Q: A single tryptophan marks the site on this target, a DUF5615 domain-containing protein from Bacteroidota. The binder is a nanobody.

Target sequence: MLLNMKLLFDENISYRIVKKIAEHFHDSAHVSNFGLIHADDQNVRTFAESNQFAIVTNDSDFNEMAMLYGFPPKIIWLQTGNLRTDDIARLLIKHKENIMSFSENKVNSVLIITI

Starting nanobody: EVQLVESGGGLVQAGDSLRLSCTASGRISSRGFTAWFRQAPGKEREFVSVIQASSGYTDYADSVRGRFSISADSAKNTVYLQMNSLKPEDTAVYYCAVGAVLFLNGGPNPDFYDHWGQGTQVTVSS

The predicted pose of the binder on its target:
């Protein structure tokens, strides 16, 4: 079975990341692709749910909604501090297997990835 | 490569205390997750406790909550497990492990831990 997880990157992560991870996480996108820059977090969550994205973010704002409403969408929370875009991409690729396993997990809504 | 060395195990009587130490020989991130697991003969490895030094986050298995306490000394690159009110059921090999991934408010997952120590034996006699 071929696993794929579409990632939707929050506005605080550079849109340039999409190209860097595209071969590993097919059909991923940035919120800027859909006019969601400055959208309320609830609107981003609803869009991600409807379009089968997991949200990648470096802040905790989506965690409260995930605790209240569960998944979908899944949340990938980067606790990394400020990283350059290339380093974020390498980190996601490094943890690809954990991210794919998380996509099939039926209990947990939020995966924390650190450095 | 990071190497983890556990110490502080031994033979004690029920009701005694022990403090285990886990010292890393290489650089580890304060944002990482350091956990203790244990394995008794004939049983599966089970989660004991986890700490993230950067946030102060800790968690414990229900079987040890209130009796065990996890802490970190980042200057010494060391994580401690203070084990109080020990019971014969706590007899096991105790392993420390370090990883970069965790489920928020989720259950233990040994697959998230990339580096494991060799283990230290704790034996609690009745």
């Amino acid at each position: 079975m071929l696993l794929n997880m579409k990632l939707l990157f929050d506005e605080n992560i550079s849109y340039r990341i999409v190209k860097k991870i595209a071969e590993h996480f097919h059909d991923s996108a940035h919120v800027s692709n859909f006019g969601l820059i400055h959208a309320d977090d609830q609107n981003v969550r609803t869009f991600a749910e409807s379009n089968q994205f997991a949200i990648v973010t470096n802040d905790s704002d989506f965690n409260e909604m995930a605790m209240l409403y569960g998944f979908p969408p899944k949340i990938i929370w980067l606790q990394t501090g400020n990283l350059r875009t290339d380093d974020i991409a390498r980190l996601l690729i490094k943890h690809k297997e954990n991210i794919m396993s998380f996509s099939e997990n039926k209990v947990n809504s939020v995966l924390i990835i650190t450095i | 490569e990071v190497q983890l060395v556990e110490s502080g195990g031994g033979l004690v009587q029920a009701g005694d205390s022990l403090r285990l130490s886990c010292t890393a020989s290489g650089r580890i991130s304060s944002r990482g997750f350091t956990a203790w697991f244990r394995q008794a003969p004939g049983k599966e490895r089970e989660f004991v406790s986890v700490i993230q030094a950067s946030s102060g986050y800790t968690d414990y298995a229900d079987s040890v909550r209130g009796r065990f306490s996890i802490s970190a000394d980042s200057a010494k690159n060391t994580v401690y497990l203070q084990m109080n009110s020990l019971k014969p059921e706590d007899t096991a090999v105790y392993y420390c492990a370090v990883g970069a991934v965790l489920f928020l408010n989720g259950g233990p997952n040994p697959d998230f831990y990339d580096h494991w120590g060799q283990g230290t034996q704790v034996t609690v006699s009745s």

How do the two meet?

A: With each chain numbered sequentially, rather than by an antibody scheme, the nanobody's CDR3 runs along the target's final strand, near that tryptophan, Trp77. Binder Ala100, Leu102 and Leu104 pair backbone to backbone with target Thr114, Ile112 and Val110, while CDR1 lies by the chain's end, Ile115. Every structure and outcome here comes from computation, not from a laboratory measurement.

Q: What comes of G32R in CDR1 with L102S in CDR3?

A: This mutant is a better predicted binder than the start and becomes the incumbent, the design to beat. Gly32 only grazes target Thr114 and Ile115, whereas arginine hydrogen-bonds to the Ile115 backbone, perhaps favored by the negative charge at a chain's end. Ser102 keeps the backbone bond to target Ile112, and binder Arg31 gains one to the backbone of target Thr80. Either replacement could be responsible.

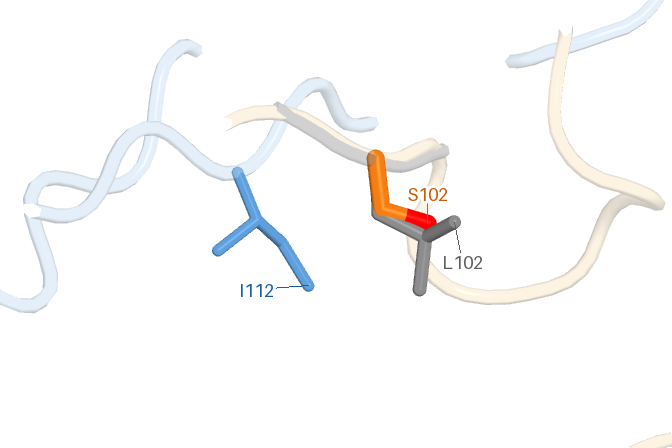
L102S beside target Ile112, with the old side chain gray, the new one orange and the target blue. Throughout, dashed lines are the polar contacts of just the one model drawn; the text counts only contacts that most of the models share.

Q: And I28T, in CDR1?

A: Predicted binding is essentially unchanged, so the incumbent stays. Neither isoleucine nor the more polar threonine makes a lasting contact with the target, which may explain the indifference.

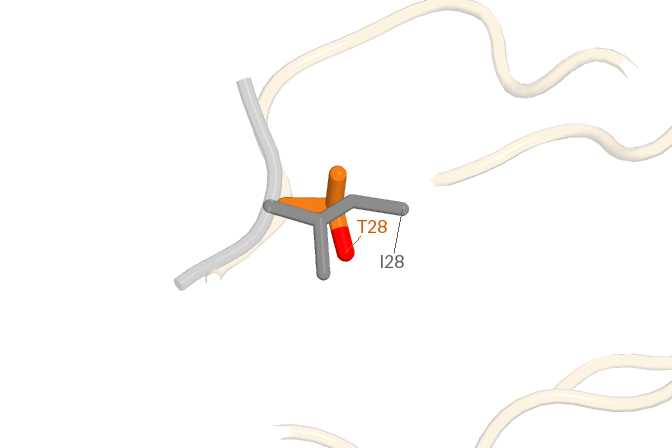
I28T, with no target residue near enough to draw.

Q: How about F103K and F112Y, both in CDR3?

A: They give a far poorer predicted binder, with no reliable placement on the target. In the incumbent, binder Phe103 rests against target Phe102, Asn108 and Leu111, and binder Phe112 against Asn98 and Leu111. A charged lysine plausibly suits that largely greasy patch badly, though the tyrosine may contribute.

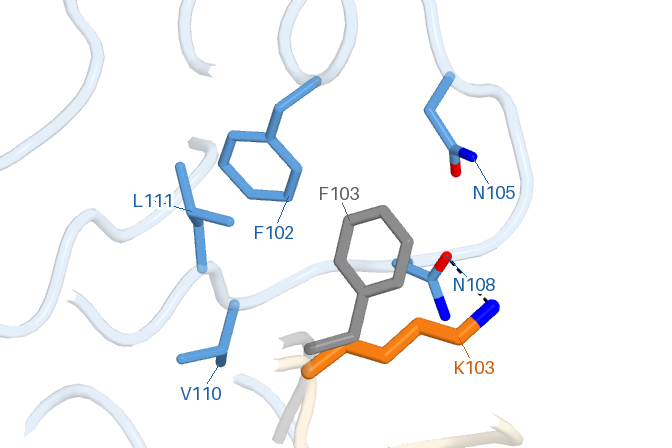
F103K with target Phe102, Asn105, Asn108, Val110 and Leu111.

Q: What about R31I in CDR1 with A100Q, S102F and N105W in CDR3?

A: The result is a far poorer predicted binder, and its docking is uncertain. Isoleucine cannot make Arg31's side-chain hydrogen bonds, and binder Asn105, which lies against target Met67, becomes much bulkier. So do the strand-pairing Ala100 and Ser102. Crowding is a reasonable guess, but no single replacement can be blamed.

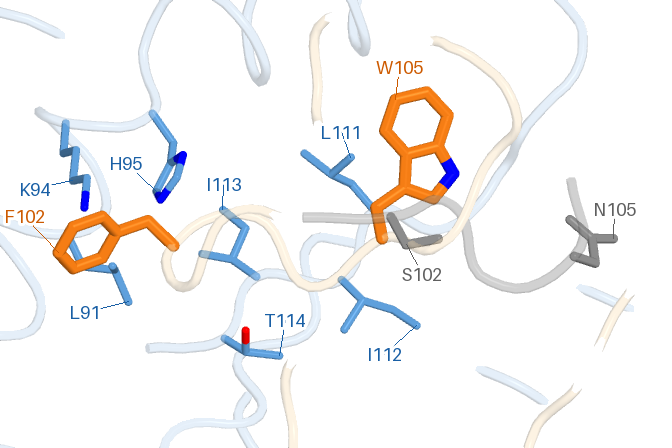
S102F and N105W, laid onto the incumbent's pose, with target Leu91, Lys94, His95 and Leu111 through Thr114.

Q: Suppose F33Y in CDR1 joins A100R, S102Y and G106D in CDR3.

A: That mutant is a far poorer predicted binder, and no dependable complex emerges. Beforehand, binder Phe33 leans on target Ile112 and Gly106 brushes target Asn108. Both become more polar, while the small residues at 100 and 102 grow large, which might obstruct the pairing of the backbones.

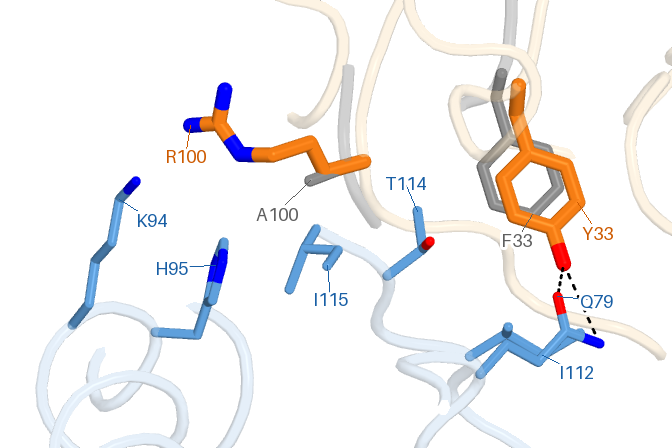
A100R and F33Y with target Gln79, Lys94, His95, Ile112, Thr114 and Ile115.

Q: What happens with I28T and T34V, in and beside CDR1, plus P108K and N109D in CDR3?

A: Together they make a better predicted binder, and all four carry forward. None of these positions touches the target steadily before or after, and binder Arg31 even loses its bond to target Thr80, so the contacts do not explain the gain. Since I28T alone is neutral, the others may matter more, possibly through loop shape.

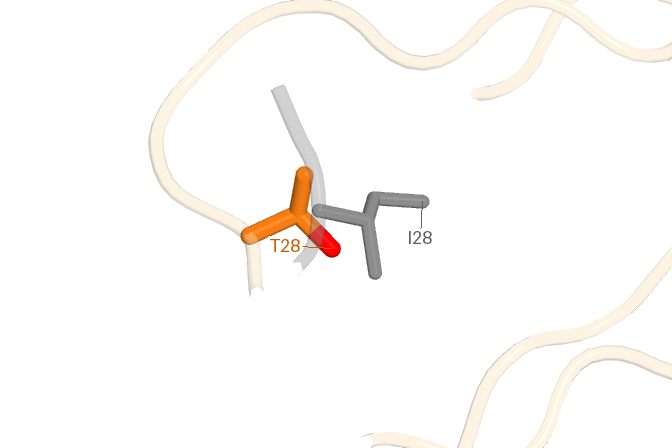
I28T, with no target residue within drawing range.

Q: Where do R31S in CDR1 and F103V in CDR3 lead?

A: To a poorer predicted binder. Ser31 still touches target Thr114 but loses arginine's contact with Thr80. Val103 keeps target Asn108 and Leu111 but no longer reaches the target's Phe102, and binder Phe112 slips off Asn98. Both new side chains are shorter, and the lost reach probably costs packing.

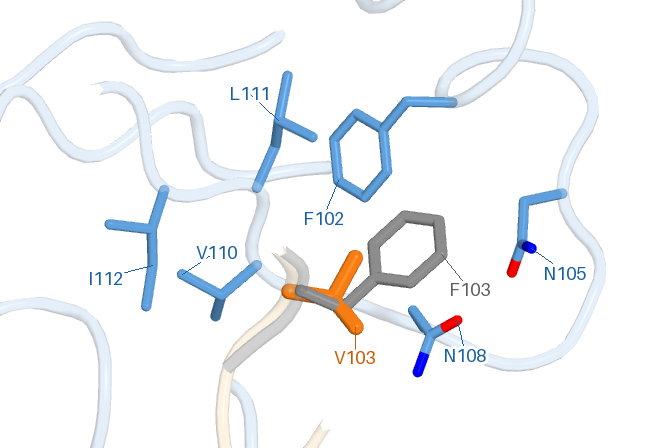
F103V with target Phe102, Asn105, Asn108, Val110, Leu111 and Ile112.

Q: Take F33W in CDR1 with A100V, V101I and F103N in CDR3.

A: This is a far poorer predicted binder, lacking any trustworthy pose. The incumbent's Val101 nestles among target His95, Asn98, Leu111 and Ile113, where extra bulk may not fit. Positions 33 and 100 also grow, and asparagine removes the aromatic ring at 103. These effects cannot be separated.

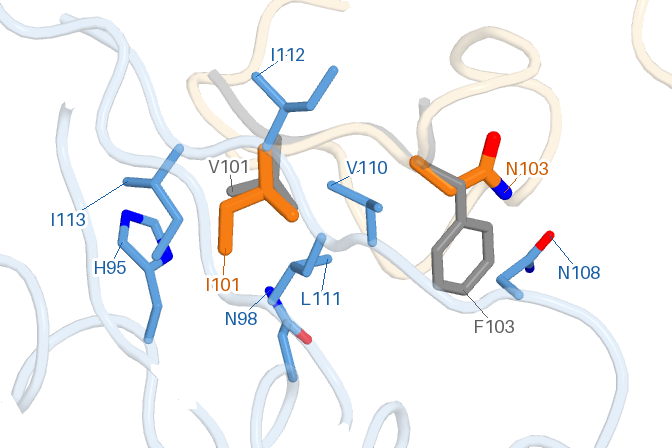
V101I and F103N with target His95, Asn98, Asn108 and Val110 through Ile113.

Q: And G99S, S102G, L104V and F112Y, all within CDR3?

A: The combination is a far poorer predicted binder, although the backbone bonds at 102 and 104 survive. Val104 keeps target Val110 and Ile112 but exchanges leucine's contact with Asn63 for Met67 and Trp77. Binder Tyr112 adds a hydrogen bond to target Ser101, position 99 stays out of contact, and binder Val101 loses target Leu111. Glycine's flexibility may loosen the paired strand, but that is only one candidate.

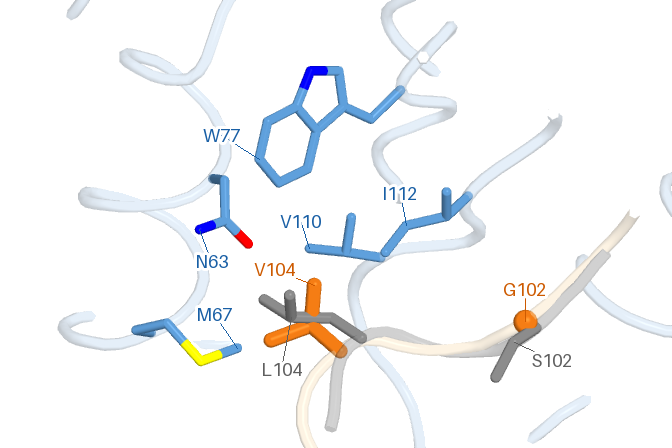
L104V and S102G with target Asn63, Met67, Trp77, Val110 and Ile112.

Q: What does F112H do by itself in CDR3?

A: It yields a better predicted binder, which takes over as the incumbent. Phenylalanine presses on target Asn98, while histidine only skims Asn98 and Leu111. Elsewhere, binder Arg32 now lies against target Ile115. A smaller, polar ring may let the loops settle differently, though the contacts leave the cause unclear.

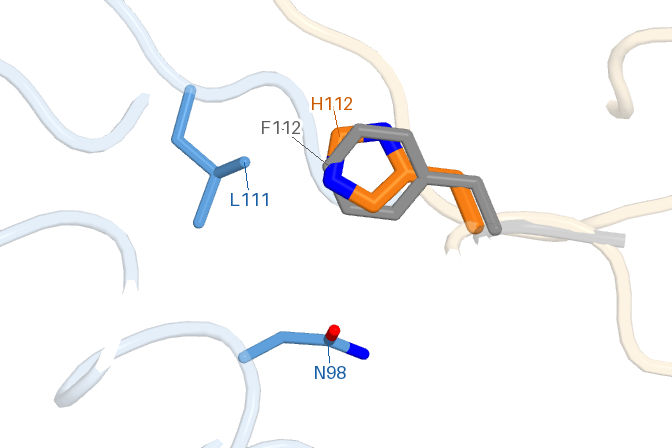
F112H with target Asn98 and Leu111.

Q: How do R31Q in CDR1 and L104F in CDR3 fare?

A: They make a poorer predicted binder. Gln31 keeps target Thr114 and hydrogen-bonds to the Gln79 backbone, but gives up Thr80. Phe104 retains the backbone bond and the contacts with target Met67, Val110 and Ile112, trading Asn63 for Trp77. Binder Arg32 stops packing against target Ile115. Like valine at this position, phenylalanine reaches the tryptophan without evident benefit, though neither is tried alone.

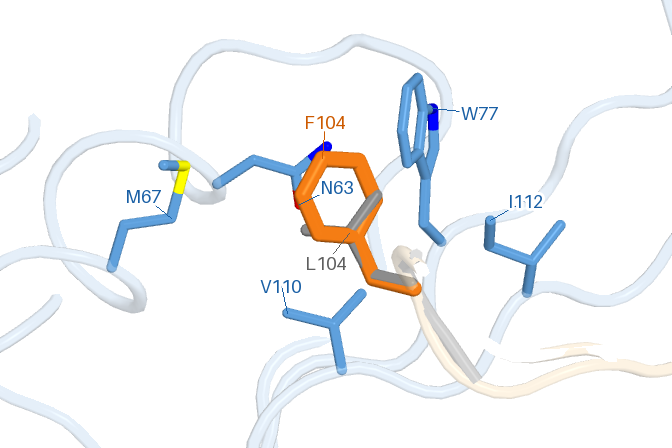
L104F with target Asn63, Met67, Trp77, Val110 and Ile112.

Q: What if L104F comes with S102E and D111E in CDR3 and S29N in CDR1?

A: Then the mutant is a far poorer predicted binder. Asn29 turns a faint touch on target Ile115 into a backbone hydrogen bond, and binder Val101 gains Ile113, but Arg32 loses its packing on Ile115. Phe104 again swaps Asn63 for Trp77, and binder Glu111 drops a marginal contact with target Asn98. Glu102 keeps the backbone bond yet brings a charge to a hydrophobic strand, a possible cause of the decline.

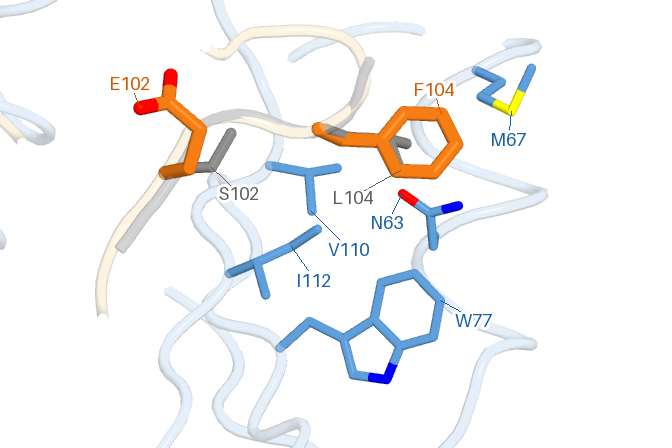
L104F and S102E with target Asn63, Met67, Trp77, Val110 and Ile112.

Q: Consider R32Y in CDR1 with S102L in CDR3.

A: A far poorer predicted binder results. Tyr32 rests on target Ile115 without arginine's hydrogen bond, while Leu102 preserves the backbone pairing. Binder Arg31, Phe33 and Leu104 pick up contacts with target Thr80, Thr114 and Asn108 respectively, but Leu104 leaves Asn63 and Met67. This supports Arg32 and Ser102 as a pair without showing which matters more.

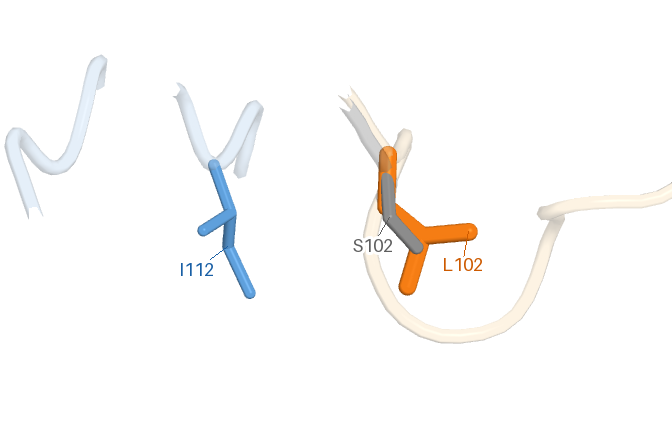
S102L beside target Ile112.

Q: What about Q52Y, in CDR2?

A: On its own it produces a far poorer predicted binder. Tyrosine hydrogen-bonds to target Gln79, as glutamine does, and adds packing on Gln79 and Thr114. Binder Arg31 gains a backbone bond to Thr114, while Arg32 loses its packing on Ile115. The ring may nudge CDR1 out of place, but the contacts do not account for so large a drop.

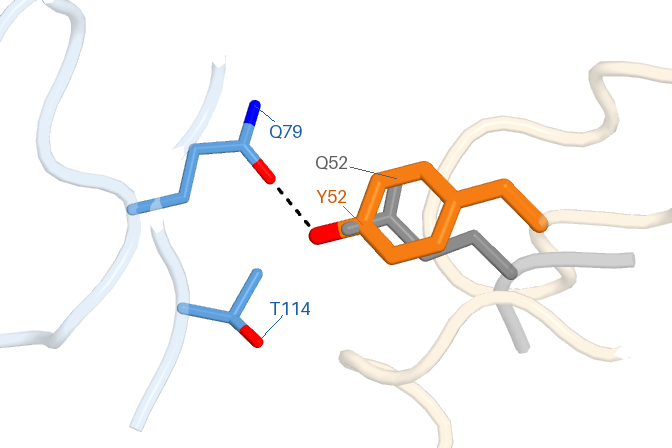
Q52Y with target Gln79 and Thr114.

Q: And F33M, in CDR1?

A: The methionine mutant is a far poorer predicted binder. Phenylalanine covers target Ile112, whereas methionine finds no stable contact. Both are hydrophobic, so the rigid, flat shape of the ring seems to be what counts.

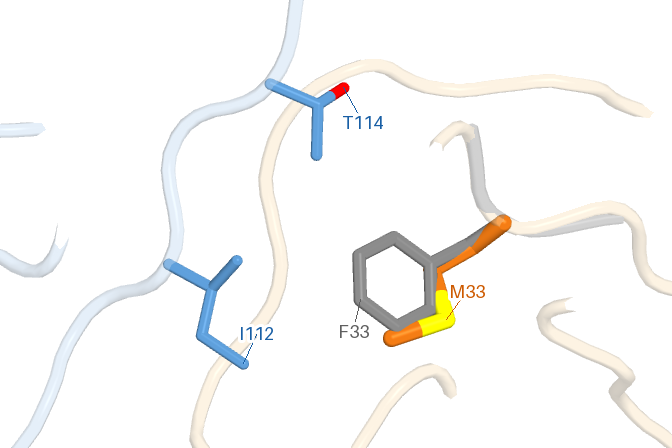
F33M with target Ile112 and Thr114.

Q: What follows from R32L and F33H in CDR1 with A100L and V101Y in CDR3?

A: The mutant is a far poorer predicted binder and cannot be placed with confidence. Leucine lacks the hydrogen-bonding side chain that Arg32 offers target Ile115, and histidine is a more polar partner for Ile112. Larger residues at 100 and 101 could also crowd target Thr114 and the His95, Asn98 and Leu111 patch. Any of these might be responsible.

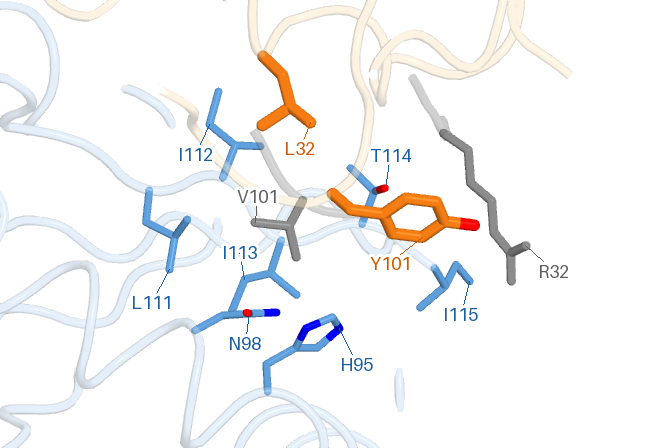
V101Y and R32L with target His95, Asn98 and Leu111 through Ile115.

Q: How does F103H do, in CDR3?

A: It is a poorer predicted binder. Histidine still meets target Phe102 and Asn108 but loses Leu111. This spot appears to prefer a large nonpolar ring, consistent with the mutants carrying lysine, valine or asparagine here.

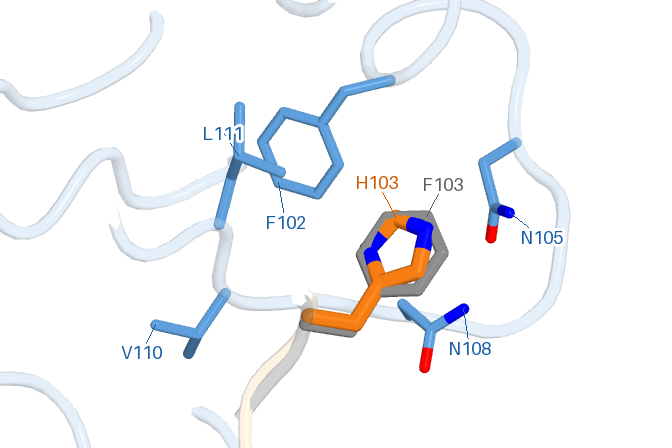
F103H with target Phe102, Asn105, Asn108, Val110 and Leu111.

Q: And S102D, also in CDR3?

A: That replacement alone makes a far poorer predicted binder. The backbone bond to target Ile112 persists, but binder Arg32 loses its packing on Ile115. Aspartate favors strands poorly and is costly to shield from water, either of which could hurt here.

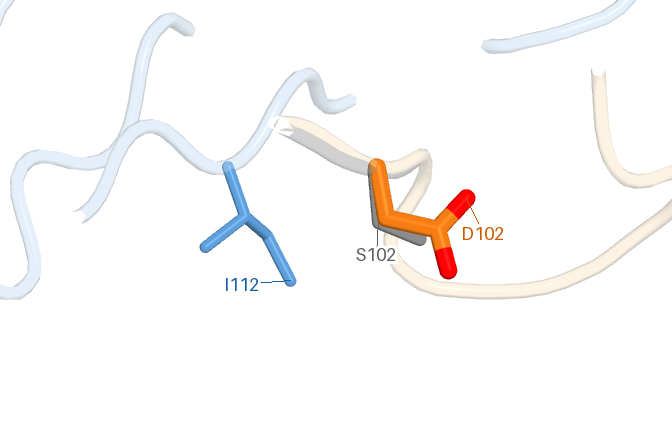
S102D beside target Ile112.

Q: Which design comes out on top?

A: The incumbent carrying I28T, G32R, T34V, L102S, P108K, N109D and F112H. It is a far better predicted binder than the start, with a confidently modelled interface.

Final nanobody: EVQLVESGGGLVQAGDSLRLSCTASGRTSSRRFVAWFRQAPGKEREFVSVIQASSGYTDYADSVRGRFSISADSAKNTVYLQMNSLKPEDTAVYYCAVGAVSFLNGGKDPDHYDHWGQGTQVTVSS

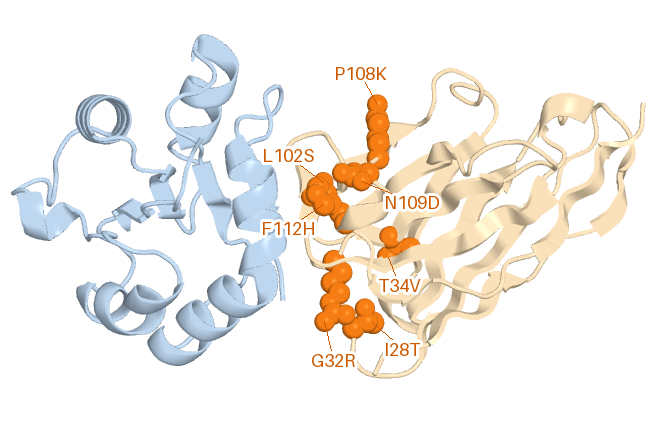
The whole final complex, with the target pale blue, the binder pale orange and side chains that differ from the start as orange spheres.

Q: So what does this target want from a binder?

A: The predictions favor a CDR3 that pairs with the target's final strand through binder positions 100, 102 and 104. They prefer small Ala100, compact Val101 against target His95, Asn98 and Leu111, and a small, neutral serine at 102. Binder Phe103 supplies a nonpolar ring for target Phe102 and Leu111, and Leu104 fits among Asn63, Met67, Val110 and Ile112.

Around that core, they favor binder Arg31 reaching target Thr80 and Thr114, Arg32 bonding to Ile115, Phe33 covering Ile112 and Gln52 bonding to Gln79. At the fringe, histidine is preferred to phenylalanine at binder position 112.

They argue against aspartate at binder position 102, histidine at 103, methionine at 33 and tyrosine at 52, each tried alone. Bulk at 100 to 102 also looks unfavorable, though that evidence comes only from combined replacements. Added contacts do not by themselves make a better predicted binder.